Designing a nanobody against ribosome-binding factor A

Ribosome-binding factor A is a bacterial protein that helps the small ribosomal subunit mature. The site addressed here was a helical surface that mixes hydrophobic and charged side chains. The binder was a 126-residue nanobody, and both chains are numbered sequentially, without an antibody numbering scheme. All structures and binding effects are computed predictions that only experiments could confirm.

Target sequence: MSARRAERVGEALREALAELLLREVKDPRVNSVTITSVRVTNDLGTAWVRFRCFGDNAAQERCLAGLRSAQRFLRGQLLRKLDLRRTPQLVFEIDHTLPEMERLSRALRDVTPED

Starting nanobody: QVQLVESGGGSVQAGGSLRLSCAASGNTSSIKVRGWFRQAPGKEREGVAALNLLLGITYYADSVKGRFTVSLDNAKNTVYLQMNSLKPEDTALYYCAAQRSVFLLDFQKEESIDYWGQGTQVTVSA

Predicted complex (target, then binder):
């Protein structure tokens, strides 16, 4: 039961954070952010939020700093608008999965065609 | 598009009960909050009760807490409002409403509602 609830809270937070980042956060470092996943602990104390933003690795680091500086604001909005009895602490992480897959795809193409 | 159709309105004496139904049709996959508004004569339309479909949490206006219950039947894609211990002050046109935003407490604002039903009259006589 607690794992199912944590999963549902994660889904709701992903939707909520996407909406807040689009409409309410004006920090220029937070540019075209995609929330790729949210994983919540069973006690609902911590939410790990993975994201990508537009740009290179330096842009990702600037976005991470912007998201961290917005944490208190984001948690306040979640409390006021979503009516969770307990709002998890948000821990933001850059999602490195997609760039890694693209790098591997290019490496495979460079090897294949010469045979 | 989503269509919402209310039923179950009518007249009842104070202390009585009614159950409203709101059947939804169309593509409801984007709907995150469903519930009810009401508008009494000469007053602004107000949020009454809402259910966050993802979290299962509910909101009730202070004036109806403990008397009204919102619930969902997933199989029928139907939201209910059970209204008990009705008072003359509950007399109003009741609207089913649906919201794509996940924010349960925004349901109190008409601006956040994406789809409306046509309304069903509830009349509570003294």
């Amino acid at each position: 039961m607690s794992a199912r609830r944590a999963e549902r809270v994660g889904e709701a937070l992903r939707e909520a954070l996407a909406e807040l980042l689009l409409r309410e956060v004006k920090d220029p470092r937070v540019n075209s952010v995609t929330i790729t996943s949210v994983r919540v602990t069973n006690d609902l104390g911590t939410a790990w939020v993975r994201f990508r933003c537009f740009g290179d690795n330096a842009a990702q680091e600037r976005c991470l700093a912007g998201l961290r500086s917005a944490q208190r604001f984001l948690r306040g909005q979640l409390l006021r608008k979503l009516d969770l009895r307990r709002t998890p602490q948000l821990v933001f992480e850059i999602d490195h999965t997609l760039p890694e897959m693209e790098r591997l795809s290019r490496a495979l193409r460079d090897v294949t065609p010469e045979d | 598009q989503v269509q919402l159709v209310e039923s179950g309105g009518g007249s009842v004496q104070a202390g009585g009960s009614l159950r409203l139904s709101c059947a939804a049709s169309g593509n409801t996959s984007s709907i995150k909050v469903r519930g009810w508004f009401r508008q009494a004569p000469g007053k602004e339309r107000e949020g009454v009760a809402a259910l966050n479909l993802l979290l299962g949490i509910t909101y009730y206006a202070d004036s109806v807490k403990g008397r009204f219950t919102v619930s969902l039947d997933n199989a029928k894609n139907t939201v209910y409002l059970q209204m008990n211990s009705l008072k003359p002050e509950d007399t109003a046109l009741y609207y089913c409403a649906a919201q794509r935003s996940v924010f349960l407490l925004d349901f109190q604002k008409e601006e956040s509602i994406d789809y409306w039903g046509q309304g069903t009259q509830v009349t509570v006589s003294a």

On the target, V9, A12, A16, L20 and L82 formed a hydrophobic patch, bordered by E11, E15, E19, R5, R8 and K81, with D83 and L84 in an adjoining loop. The nanobody approached it with K32 in CDR1, L54, L55 and I57 in CDR2, and residues 101 to 106 in CDR3. Each variant was made from and compared with the best design so far, called the reference. Edits always name binder residues.

The first variant combined L54→Y and D106→K, and it ranked far worse. Binder L54 had rested against target A12, and D106 had formed a salt bridge with target K81, but the variant had no reliable placement. A lysine facing K81 could turn attraction into repulsion, and tyrosine may have been too bulky, though the effects could not be separated.

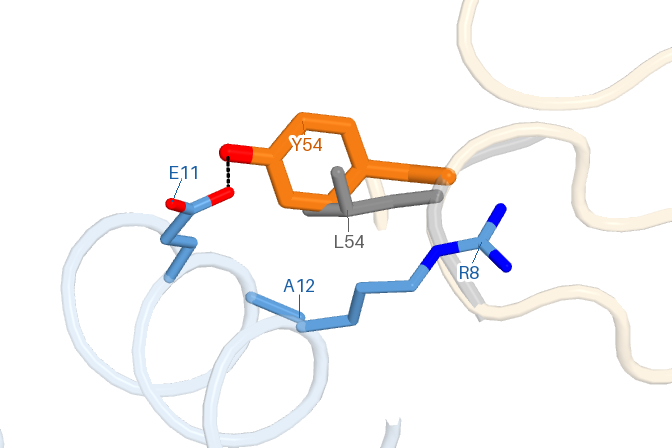
L54→Y near target R8, E11 and A12, with the old side chain gray, the new one orange and target residues blue. Each close-up shows one of several predicted models, with close polar atoms joined by dashes; the discussion ignores those that don't recur across predictions.

With F103→N and L105→F, the nanobody was much less likely to bind, by the model. Binder F103 had lain against target A16, E19, L20, K81 and L82, while L105 had touched K81 and D83 and hydrogen-bonded to the K81 backbone. No clear binding geometry remained. Polar asparagine seems a poor substitute on a largely greasy surface, but the larger ring at 105 may also have contributed.

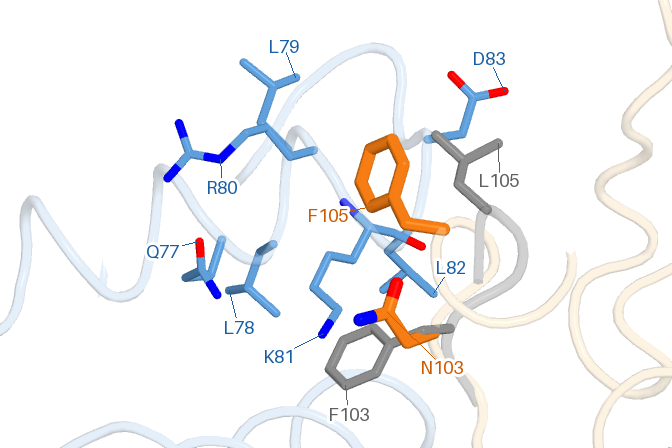
F103→N and L105→F, overlaid on the earlier pose, beside target residues Q77 to D83.

A variant carrying F103→V, L104→M, L105→S and D106→G also ranked far worse, and its position on the target was uncertain. These edits rewrote the whole stretch around target K81, including L104 and L105, whose backbones had both bonded to it. Smaller side chains and the missing acid plausibly removed too much support at once.

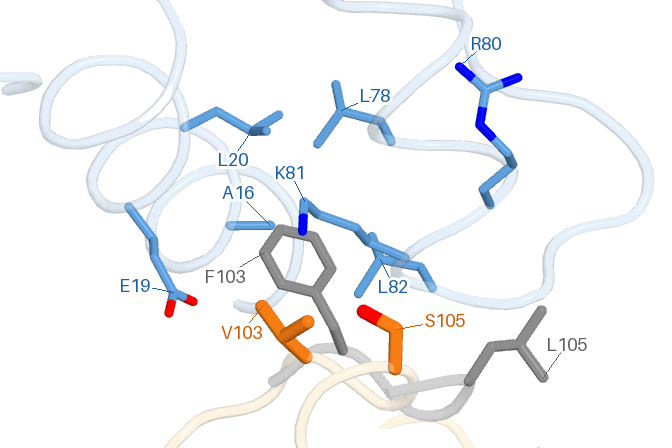
F103→V and L105→S with target A16, E19, L20, K81 and L82.

L54→D alone was expected to give a much weaker binder. The leucine had covered target A12, whereas the aspartate variant found no convincing fit. Placing a charge against an alanine methyl group, close to acidic target E11, probably costs hydration with little in return.

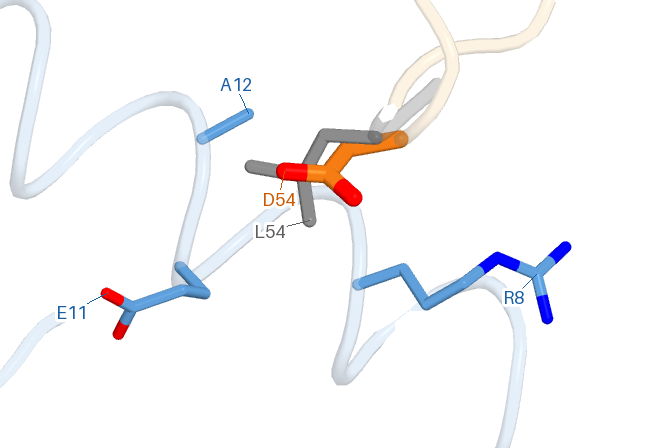
L54→D beside target R8, E11 and A12.

The edit L104→I made binding far less likely, by the model, and left the complex poorly defined. Binder L104 had engaged target K81 through its backbone, which isoleucine shares, so the contacts did not explain the result. Perhaps the side chain helps shape the loop, and branching nearer the backbone disturbed that shape.

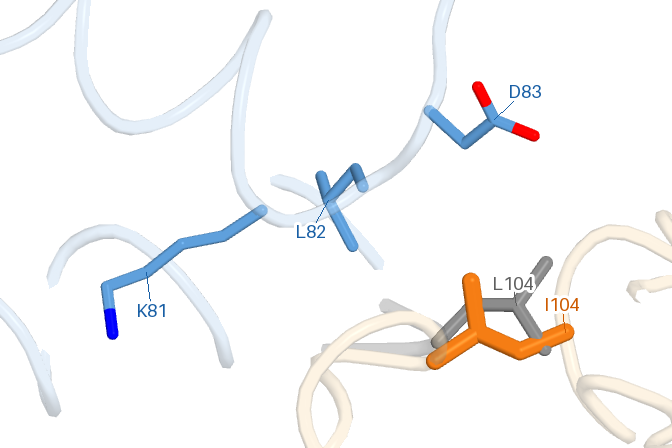
L104→I next to target K81, L82 and D83.

Next came F103→Y, which ranked far worse. Phenylalanine had fitted among target A16, L20 and L82, but with one added hydroxyl the nanobody could no longer be placed with confidence. The hollow may lack either room or a hydrogen-bond partner for that group.

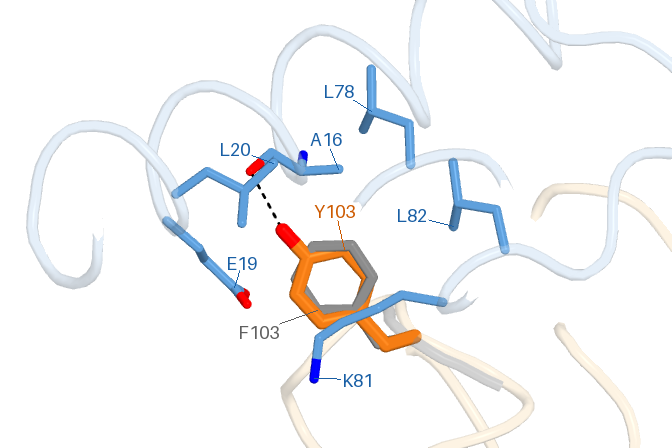
F103→Y among target A16, E19, L20, K81 and L82.

F103→L ranked about level with the reference, which was retained. Leucine kept the contacts with target A16, E19, K81 and L82 but lost L20, while binder K32 traded packing against target E15 for a salt bridge. An aromatic ring therefore seemed dispensable, provided a suitably sized hydrophobic group took its place.

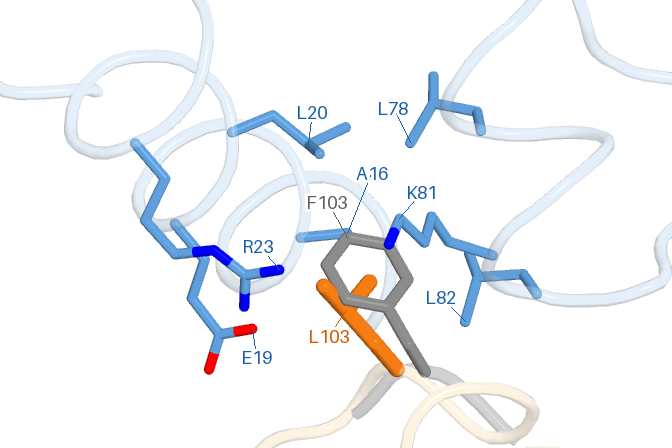
F103→L with target A16, E19, L20, R23, K81 and L82.

Pairing V102→A with F103→R produced what was expected to be a much weaker binder, with no settled orientation. Binder V102 had sat against target A12, E15, A16 and L82, beside F103. Alanine would fill less of that space and arginine would bring charge into the hydrophobic patch, so either could have been responsible.

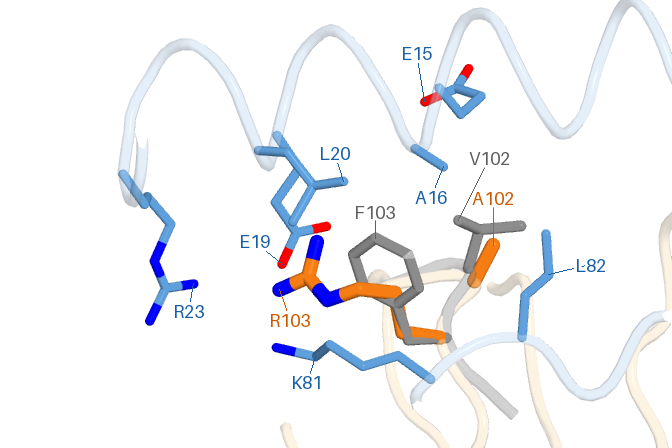
V102→A and F103→R, superimposed on the earlier pose, near target E15, A16, E19, L20 and L82.

After the single edit D106→N, the design ranked far worse. Aspartate had paired with target K81, and its neutral counterpart yielded no dependable complex. Because the two are nearly the same size, the likeliest inference is that this design relied on the negative charge.

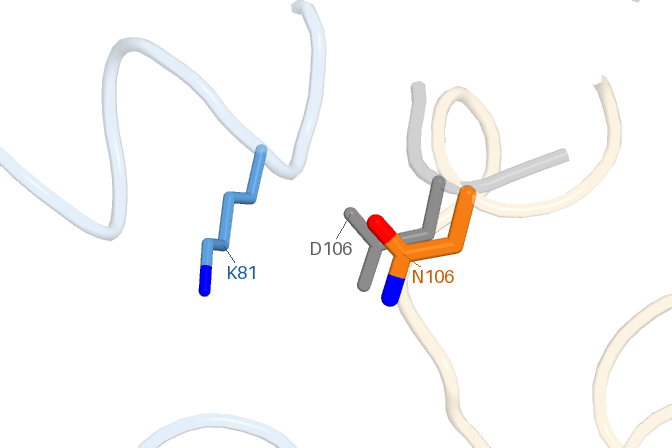
D106→N and target K81.

The combination of L55→R, S101→N, V102→I and D106→S was far less likely to bind, by the model, and could not be positioned reliably. Binder L55 had nestled against target V9, A12 and L82, and S101 had hydrogen-bonded to target E19. Arginine is an awkward match for that nonpolar spot, but the loss of the acid at 106 might have been enough by itself.

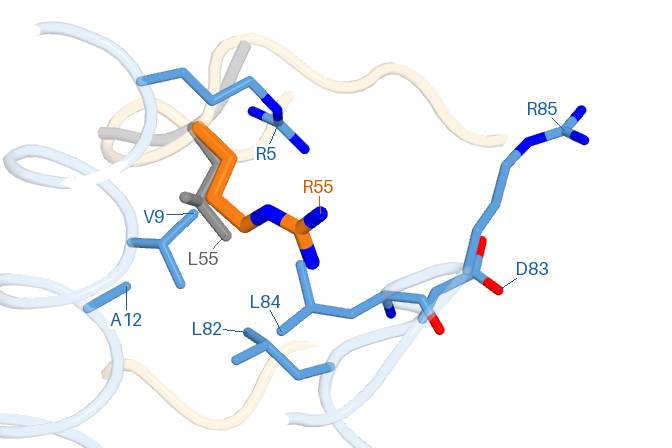
L55→R, laid over the earlier pose, near target R5, V9, A12, L82 and L84.

L104→D ranked far worse too. In place of the backbone pairing with target K81 there was no well-defined interface. Since both a polar residue and a leucine isomer had now fared poorly here, the particular shape of leucine appeared to matter, although the reason stayed uncertain.

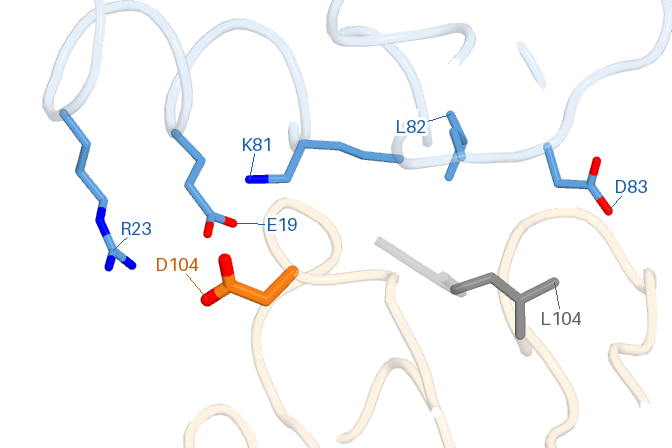
L104→D, set onto the earlier pose, with target E19, R23, K81, L82 and D83.

Together, S101→D, F103→M, L105→V and D106→E were expected to make a much weaker binder, and the model offered no trustworthy arrangement. Aspartate at 101 would put an acid where serine had bonded to acidic target E19. That repulsion is a reasonable suspect, but altered packing at 103 and 105 could also account for the result.

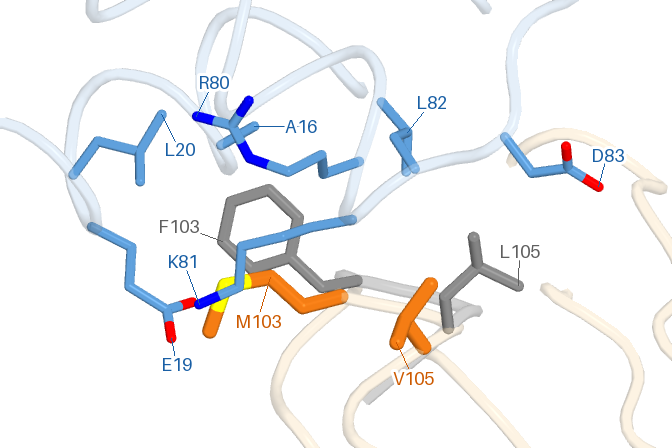
F103→M and L105→V, overlaid on the earlier pose, near target A16, E19, L20, K81, L82 and D83.

With K32→R, the nanobody ranked far better, and this variant became the reference. Lysine had only leaned against target E15, whereas arginine kept that contact and added a salt bridge. Its broad guanidinium group probably engaged the acid more steadily. The gain came even though binder K109 now lay near the like charge of target K81.

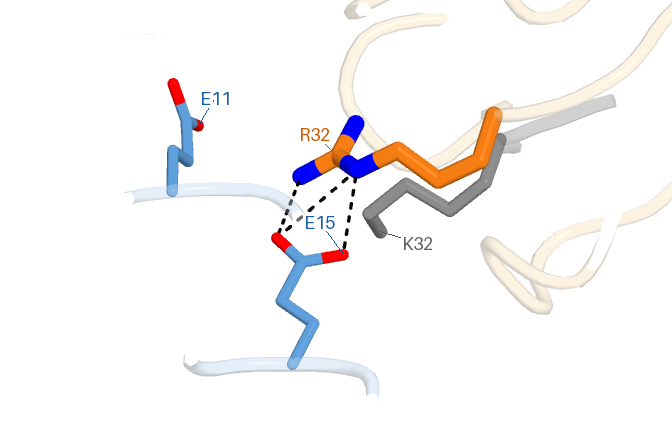
K32→R beside target E11 and E15.

Adding F103→L and D106→G to that reference made binding much less likely, by the model. Leucine preserved the contacts of F103, but glycine gave up the salt bridge to target K81. Binder L105 also lost its backbone bond to K81 and its contact with target D83, and binder L55 left target L82. As F103→L had been neutral earlier, glycine was the likelier cause, perhaps loosening the loop as well as removing its charge.

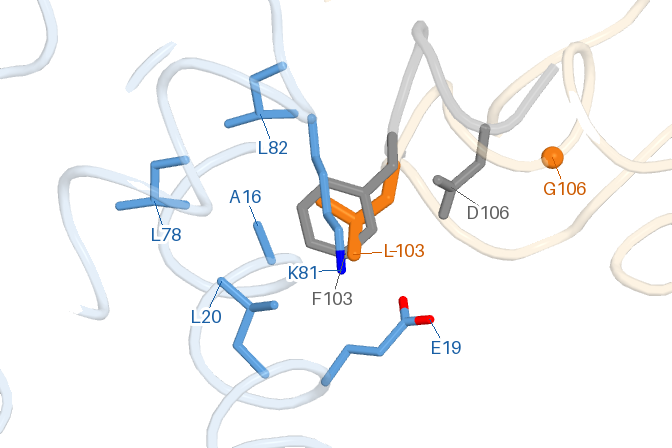
F103→L and D106→G with target A16, E19, L20, K81 and L82.

G56→D with D106→E was expected to give a stronger binder, and both edits were carried forward. Binder G56 had made no lasting contact, but aspartate formed a salt bridge with target R8. Glutamate at 106 kept the bridge to target K81 and packed against it, while still sitting near acidic target E19. The backbone of binder L55 gained a hydrogen bond to target R5, and binder K109 was no longer close to K81. Both acids suited their basic partners, and neither could be credited alone.

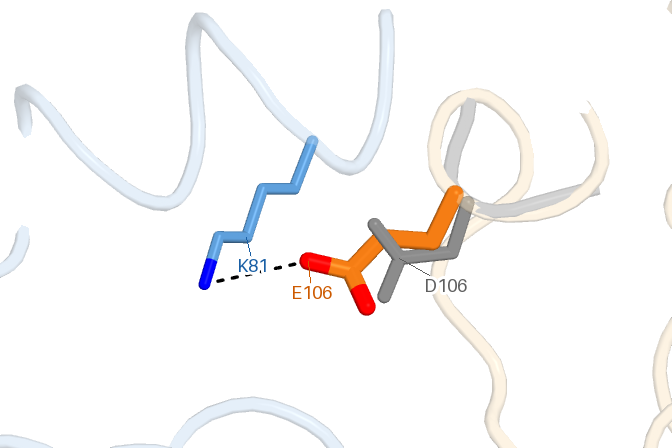
D106→E and target K81.

A variant with L55→M, I57→N, L105→R and Q108→R ranked better and became the reference. Methionine stayed against target V9, A12 and L84, though it lost L82 and the bond to R5. Where isoleucine had simply touched target D83, N57 hydrogen-bonded to the backbone of L82 and D83. R105 preserved the contacts of the leucine, and position 108, previously unengaged, formed a salt bridge with D83.

Elsewhere, binder R32 gained a bridge to target E11, and binder L54 gained packing and a backbone bond with target R8. Binder S101 lost its bond to target E19, while E106 moved away from E19 and stopped packing on K81. Better polar pairing around D83 may have helped, but no edit was isolated.

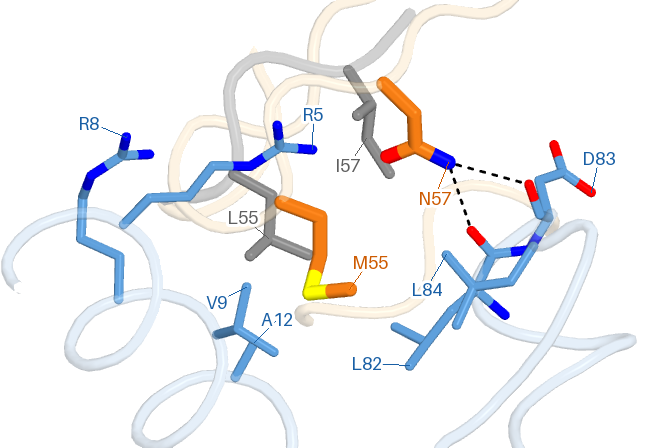
L55→M and I57→N with target R5, R8, V9, A12, L82, D83 and L84.

That variant was the best design overall. It carried K32→R, L55→M, G56→D, I57→N, L105→R, D106→E and Q108→R, ranked far better than the start, and had a confidently predicted interface.

Final nanobody: QVQLVESGGGSVQAGGSLRLSCAASGNTSSIRVRGWFRQAPGKEREGVAALNLLMDNTYYADSVKGRFTVSLDNAKNTVYLQMNSLKPEDTALYYCAAQRSVFLREFRKEESIDYWGQGTQVTVSA

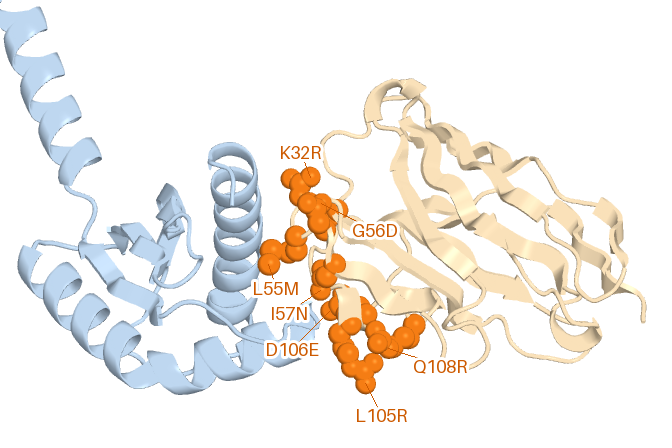
The final complex, with the target pale blue, the binder pale orange and side chains that differ from the start as orange spheres.

For this target, the predictions favored a hydrophobic center ringed by matching polar groups. Binder L54, M55, V102 and F103 covered the patch around target V9, A12, A16, L20 and L82, with leucine a workable alternative at 103. The binder backbone at 104 and 105 paired with target K81, and leucine was preferred at 104. At the rim, the clearest gain was arginine at binder position 32, facing target E11 and E15. An acid at 56 for target R8, asparagine at 57 for the loop backbone and arginine at 108 for target D83 were favored as parts of combinations. An acid at 106 was also favored, since every variant without one fared far worse, although E106 was not among the steady contacts of the final complex. The predictions argued against putting charged or polar groups into the hydrophobic center, even the hydroxyl of a tyrosine at 103, and against replacing L104.